# A minibinder against a Roadblock/LAMTOR2 domain, swap by swap

A phenylalanine sits on one helix of our target, a Roadblock/LAMTOR2 domain-containing protein, with aliphatic residues just before it in sequence and charged ones soon after.

Target sequence: MQRSTIHQIVRSASGESPPARQLHDIDGINAVFGQSRERERGLSLLMLSTADGRAVAESSSLDVDGRRLAAMANSFLTLGETVSRELSLSEADYATICTRQGNVVLIRIQGDKPLTLTAVAGHDLNMAVLLFHARECASRLHAVLRPRAD

The starting minibinder, 67 residues long: QFRDLSKDELKEFVERFAKKYPNNPVVRNFKLVLEAYDRDPEFSNFALKDILEEDEDARKVYFELVQ

Folding the sequences together gives this model.
């Protein structure tokens, strides 16, 4: 049986059970993002994207192009993972970009099709606290995105 | 430089720091670190140490505790 990718083709919102993982995943993803940003208001952006750099969901108070950010985030995390392998280190847990104005955390969420979580906060949120919230968010997303039955 | 704390030690640290510096916004960060301890002690200790690098008053309380 062929499964569609992340996209959902909707013929009828009420009449058919679409085989799309995205429909249920999107509601769960948005709930996780909402809960995370409610718990920590300093989280300026949470975004989930595919391994090929397409945005899946975003919760943001920043004025950014989510599609461009998704592509850049995936490329950056992939390069970090490659560097780790080249240096014979263990698999990377996360990647960070640290600036005077704020910090970015990038986390791979493993699964059938791996996803990238991007979390951003300004300089007022400590880096370890940002990382804590990003890891909590990734863990909850992993639970929401578990493969359905085979 | 900083050693890991047990849950009891971390709780004592947070209590002392919050009492001595109740208006320091970093208190909230240490309460979060304590809250996370049971789920991930290694990360809580990483976060503790990272915050200690940034706050001199927290370092004073930490070293008083571990003496």
């Amino acid at each position: 049986m062929q499964r569609s990718t992340i996209h959902q083709i909707v013929r009828s919102a009420s009449g058919e059970s679409p085989p799309a993982r995205q429909l249920h995943d999107i509601d769960g993803i948005n709930a996780v993002f909402g809960q995370s940003r409610e718990r920590e208001r300093g989280l300026s952006l949470l975004m989930l994207s595919t391994a090929d750099g397409r945005a899946v969901a975003e919760s943001s108070s920043l004025d950014v192009d989510g599609r461009r950010l998704a592509a850049m985030a995936n490329s950056f995390l992939t390069l970090g993972e490659t560097v780790s392998r080249e240096l014979s280190l263990s698999e990377a847990d996360y990647a960070t970009i640290c600036t005077r104005q704020g910090n970015v955390v990038l986390i791979r969420i493993q699964g059938d099709k791996p996803l990238t979580l991007t979390a951003v906060a300004g300089h007022d949120l400590n880096m370890a606290v940002l990382l804590f919230h990003a890891r909590e968010c990734a863990s909850r997303l992993h639970a929401v995105l578990r493969p359905r039955a085979d | 430089q900083f050693r890991d704390l047990s849950k009891d030690e971390l709780k004592e640290f947070v209590e002392r720091f919050a009492k001595k510096y109740p208006n320091n916004p970093v208190v909230r960060n240490f309460k979060l670190v304590l809250e996370a301890y049971d789920r991930d002690p290694e990360f809580s200790n990483f976060a503790l140490k990272d915050i200690l690098e940034e706050d001199e008053d927290a370092r004073k309380v930490y070293f008083e505790l571990v003496q």

That phenylalanine is the target's F132. Every structure here is modelled, and every effect on binding is a computed judgement of the interface, with nothing measured. Each mutant is compared with the parent sequence, meaning the best design up to that point.

## 1. V33->I

V33->I versus the parent sequence: the predicted advantage in binding goes to the parent. The swap adds one carbon to a branched side chain in the binder's second helix. Neither the starting design nor this mutant can be placed reliably on the target, so there are no contacts to explain the difference.

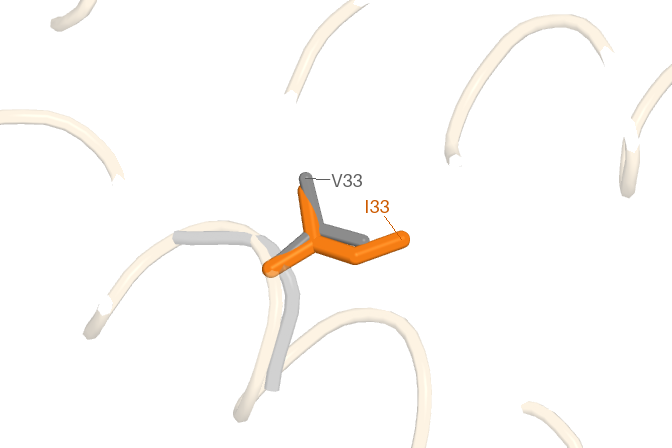
V33->I, with the old side chain gray and the new one orange; target residues are blue in close-ups, but none is near enough to draw here. Throughout, dashed lines are the polar contacts of just the one model drawn; only those that persist from model to model count as bonds in the text.

## 2. A36->L

In our computational screen, A36->L is predicted to weaken binding. Leucine puts a much larger hydrophobic group on helix 2, where alanine has only a methyl. The docking is uncertain with either residue, so we cannot point to a particular clash. Alanine stays.

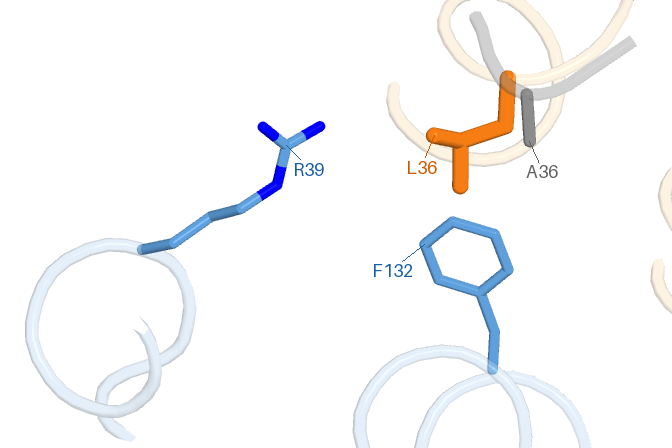
A36->L, shown with the target's R39 and F132.

## 3. R39->V

With R39->V, the binder is expected to hold the target less firmly. Helix 2 gives up a long, positively charged side chain for a short, branched one that is generally less comfortable in a helix. Either change could matter, but neither model settles on a binding mode that would tell us. We keep the arginine.

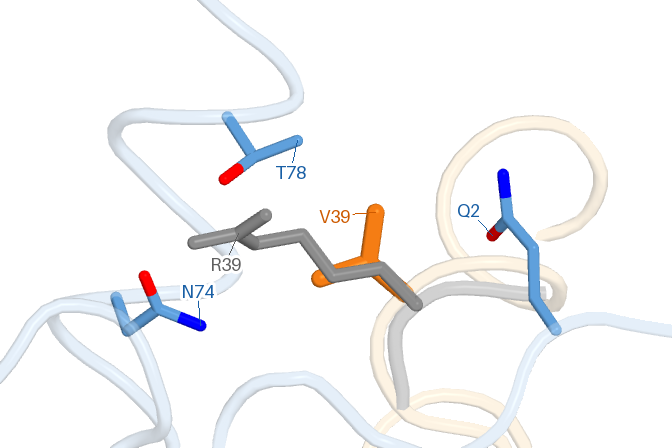
R39->V, with the old binder laid onto the new pose and the target's Q2, N74 and T78 drawn.

## 4. A47->V

A47->V versus the parent sequence: the mutant has the advantage in predicted binding. The binder now takes up a well-defined position, with V47 on helix 3 resting against the target's A128 and F132. Valine's two extra methyl groups probably fill hydrophobic space that alanine cannot reach. This swap is carried forward.

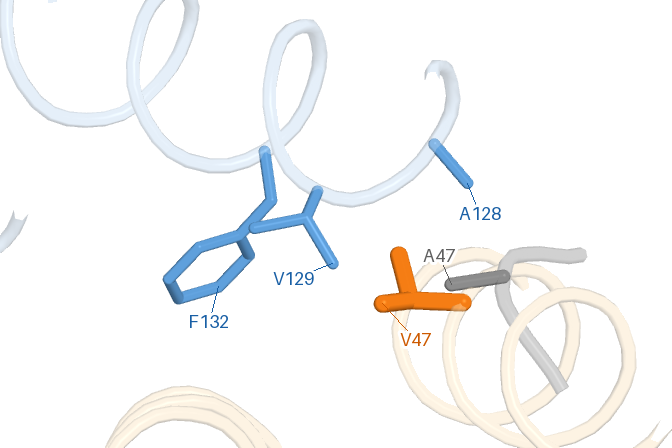
A47->V beside the target's A128, V129 and F132.

## 5. D40->Y

Our screen predicts that D40->Y weakens binding severely. In the parent, D40 lies in the binder's loop between helices 2 and 3 and forms a salt bridge with the target's R135. Tyrosine replaces that charge with a bulky ring, and the mutant no longer docks convincingly. The charge pair likely helps fix the loop against the target, and D40 stays.

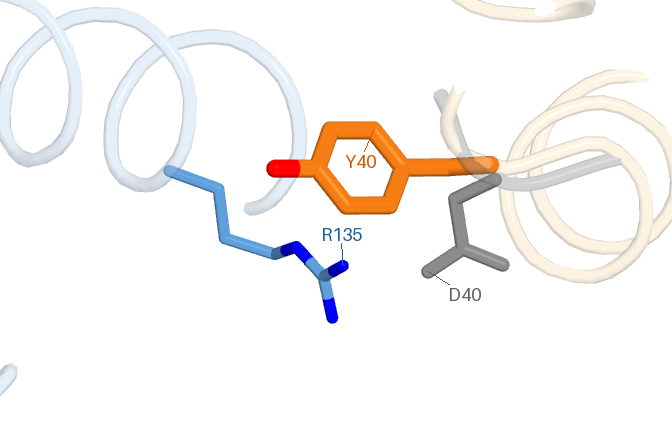
D40->Y near the target's R135, with the mutant laid onto the parent's pose.

## 6. A36->P

With A36->P, the binder's modelled grip is far weaker. The parent's A36 tucks its methyl against the target's F132, whereas the proline mutant has no dependable placement. Proline lacks the backbone NH needed for helical hydrogen bonding, so it plausibly distorts helix 2 just where it meets the ring. The swap is dropped.

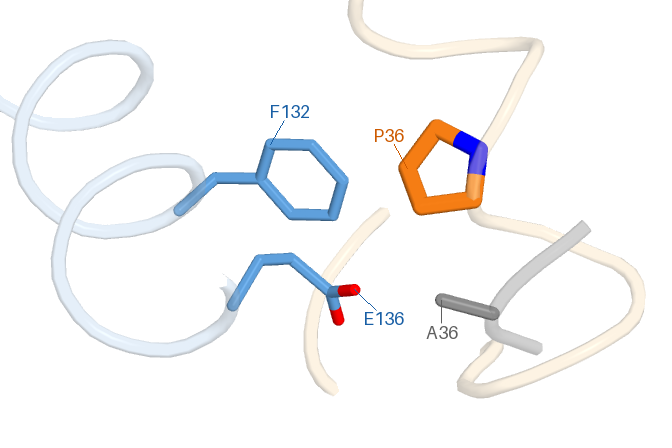
A36->P, shown with the target's F132 and E136.

## 7. F43->L

F43->L versus the parent sequence: computed binding favors the parent. From helix 3, F43 lies against the target's L131, F132 and R135, and with leucine in its place the arrangement of the complex becomes uncertain. Leucine is still hydrophobic, which suggests that this patch needs the reach and flat face of a ring. We retain F43.

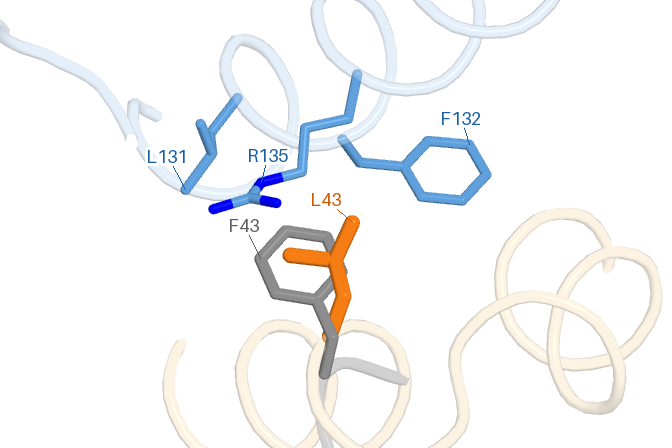
F43->L among the target's L131, F132 and R135.

## 8. V47->L

In the screen, V47->L is predicted to leave binding about unchanged. Leucine keeps valine's contacts with the target's A128 and F132 and also reaches V129.

Helix 2 rearranges its contacts as well. The binder's R28 trades a hydrogen bond to the backbone of target E38 for a salt bridge with target E40, while the binder's N29 loses its hydrogen bonds to target E40 and H133. The binder's E35 now touches F132 but comes close to the like charge of target E136. Gains and losses seem to cancel, and valine remains in the parent.

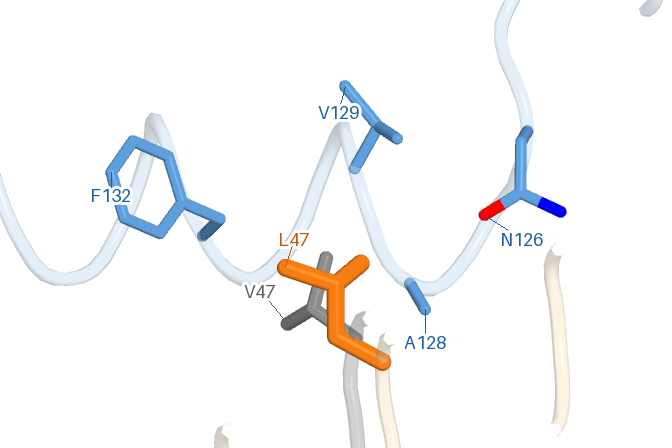
V47->L, shown with the target's N126, A128, V129 and F132.

## 9. L32->A

With L32->A, the binder is predicted to hold on less firmly. L32 extends from helix 2 to touch both the target's R39 and its F132, linking two stretches that are far apart in sequence. Cut back to alanine, it probably cannot span them, and the model no longer places the binder with confidence. Leucine stays.

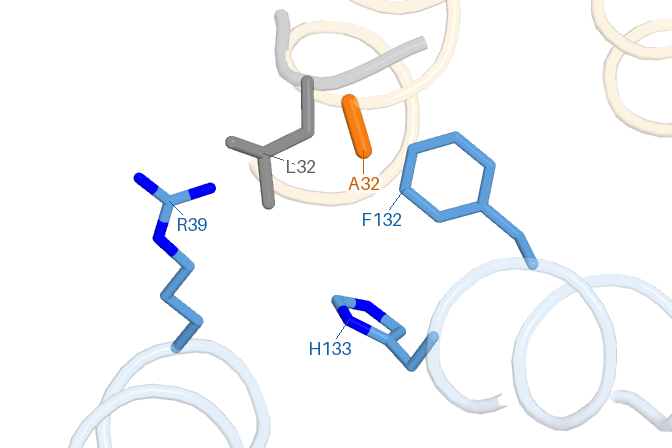
L32->A with the target's R39, F132 and H133, the mutant laid onto the parent's pose.

## 10. F43->I

F43->I versus the parent sequence: a large predicted advantage to the parent. The ring that covers the target's L131, F132 and R135 is gone again, and so is any clear docking. Both aliphatic replacements fall short, consistent with a need for aromatic surface. Isoleucine may fit especially poorly because it branches right next to the helix backbone. F43 is kept.

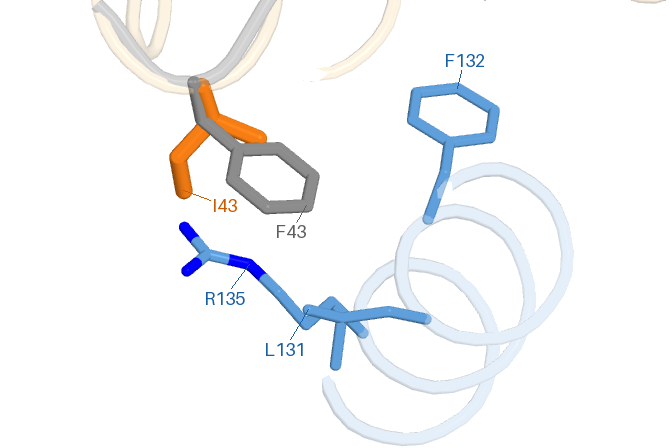
F43->I with the target's L131, F132 and R135, the mutant laid onto the parent's pose.

## 11. V26->Y

Our screen predicts that V26->Y strengthens binding greatly. Valine at this helix 2 position makes no consistent contact with the target, while tyrosine reaches across to lie against N126 in a target loop. The longer side chain appears to extend the interface, offering a flat, partly polar surface that suits an asparagine. Y26 joins V47 in the parent sequence.

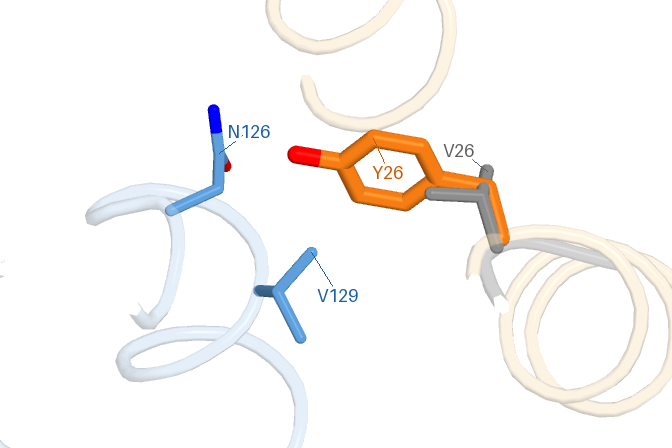
V26->Y beside the target's N126 and V129.

## 12. R39->H

With R39->H, the binder's computed hold on the target loosens. The binder's R39 forms a salt bridge with the target's E136, but histidine, shorter and mostly uncharged at neutral pH, finds no lasting partner. Length and positive charge seem to be what count here. The earlier valine also lacks both, although that comparison has no reliable structure behind it. Arginine stays.

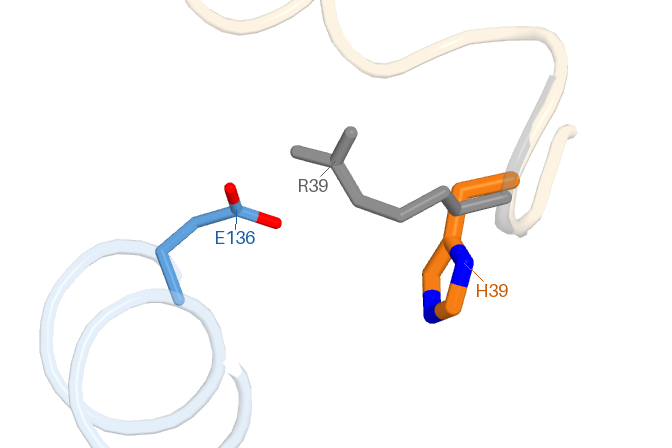
R39->H, shown with the target's E136.

## 13. D50->S

D50->S versus the parent sequence: predicted binding favors the mutant. On helix 3, D50 hydrogen-bonds to the target's N126 and presses against A128. Serine keeps the hydrogen bond and gives up the A128 contact, so the contacts alone do not explain the gain. One possibility is that a small neutral hydroxyl serves N126 without the cost of partly burying a charge beside a hydrophobic surface. S50 is carried forward with Y26 and V47.

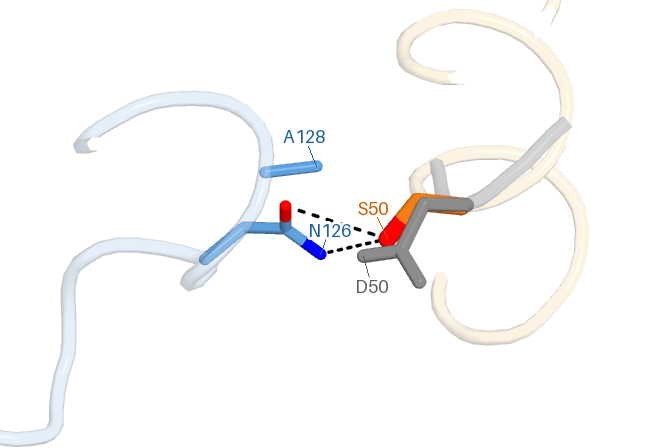
D50->S beside the target's N126 and A128.

## 14. A36->I

In the screen, A36->I is predicted to weaken binding sharply. Both residues touch the target's F132, so no lost contact accounts for the drop. The likeliest reading is that helix 2 passes very close to the ring, leaving room for a methyl but little for a bulky, beta-branched side chain. We keep alanine.

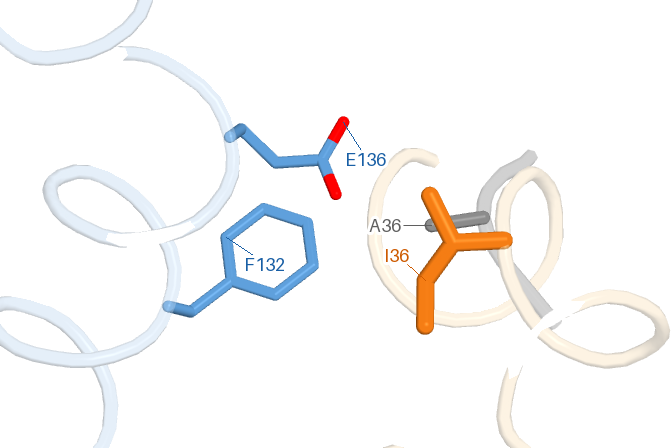
A36->I, shown with the target's F132 and E136.

## 15. V33->I

With V33->I, now made in a parent carrying V26->Y/A47->V/D50->S, the binder is expected to hold the target about as firmly. Isoleucine sits against the target's F132 as valine does, and the binder's V47 picks up a contact with target V129, to no clear benefit. The same swap is unfavorable in the starting design, so its effect seems to depend on the surrounding sequence. It helps in neither setting, and V33 stays.

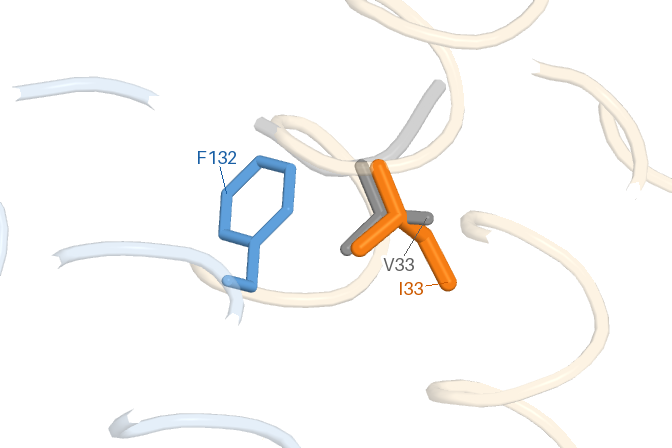
V33->I beside the target's F132.

## 16. A36->H

A36->H versus the parent sequence: the parent has the advantage in modelled binding. Histidine maintains the contact with the target's F132 and even adds a hydrogen bond to E136, but that apparently does not pay for fitting a ring into a tight space. Leucine, proline, isoleucine and histidine all lose to alanine here, which points to a need for a small, helix-friendly residue. The parent is unchanged.

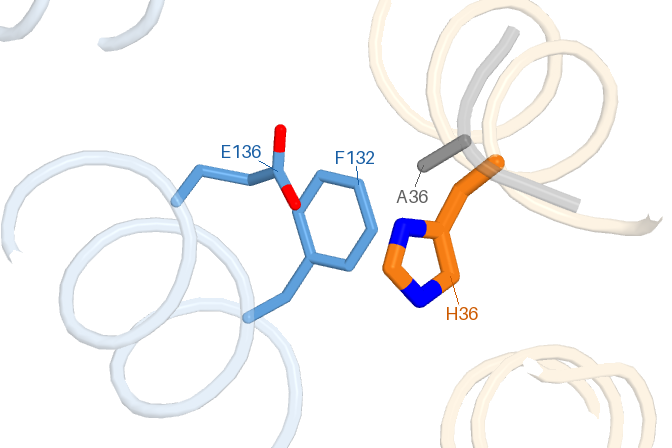
A36->H, shown with the target's F132 and E136.

## The resulting design

The best design overall is V26->Y/A47->V/D50->S. It is predicted to bind far better than the starting sequence, and its interface is modelled with confidence.

Final sequence: QFRDLSKDELKEFVERFAKKYPNNPYVRNFKLVLEAYDRDPEFSNFVLKSILEEDEDARKVYFELVQ

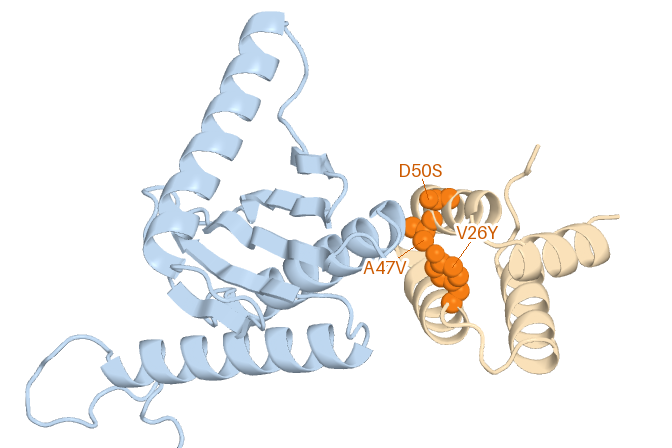
The whole final complex, with the target pale blue, the binder pale orange and the side chains of V26->Y/A47->V/D50->S as orange spheres.

## What this target wants from a binder

The predictions favor a close-fitting hydrophobic collar around the target's F132, built from the binder's L32, V33 and A36 on helix 2 and F43 and V47 on helix 3. Each position has its own preferred size. Position 32 does better with leucine than alanine, 36 does best with alanine, and 43 prefers its aromatic ring. Position 47 needs more than a methyl, with valine and leucine about equal, while at 33 isoleucine offers nothing over valine.

Around that core, the models favor complementary charges, with binder R39 facing target E136 and binder D40 facing target R135. At the target's N126, they prefer a tyrosine at binder position 26 and a small, neutral hydrogen-bonding residue at 50.

Other contacts appear in the final model, though no swap tests them directly. The binder's R28 hydrogen-bonds to the backbone of target E38 and leans on target R39, and its N29 hydrogen-bonds to target E40 and H133. On helix 3, F46 meets target A128, I51 meets V129, and E54 makes another hydrogen bond to N126.

The predictions argue against bulk or proline at binder position 36, an aliphatic replacement at 43, trimming L32, and removing either salt bridge. They favor added size where there seems to be space to fill, as at 26 and 47, and a small side chain where the helix already appears to lie snugly against F132.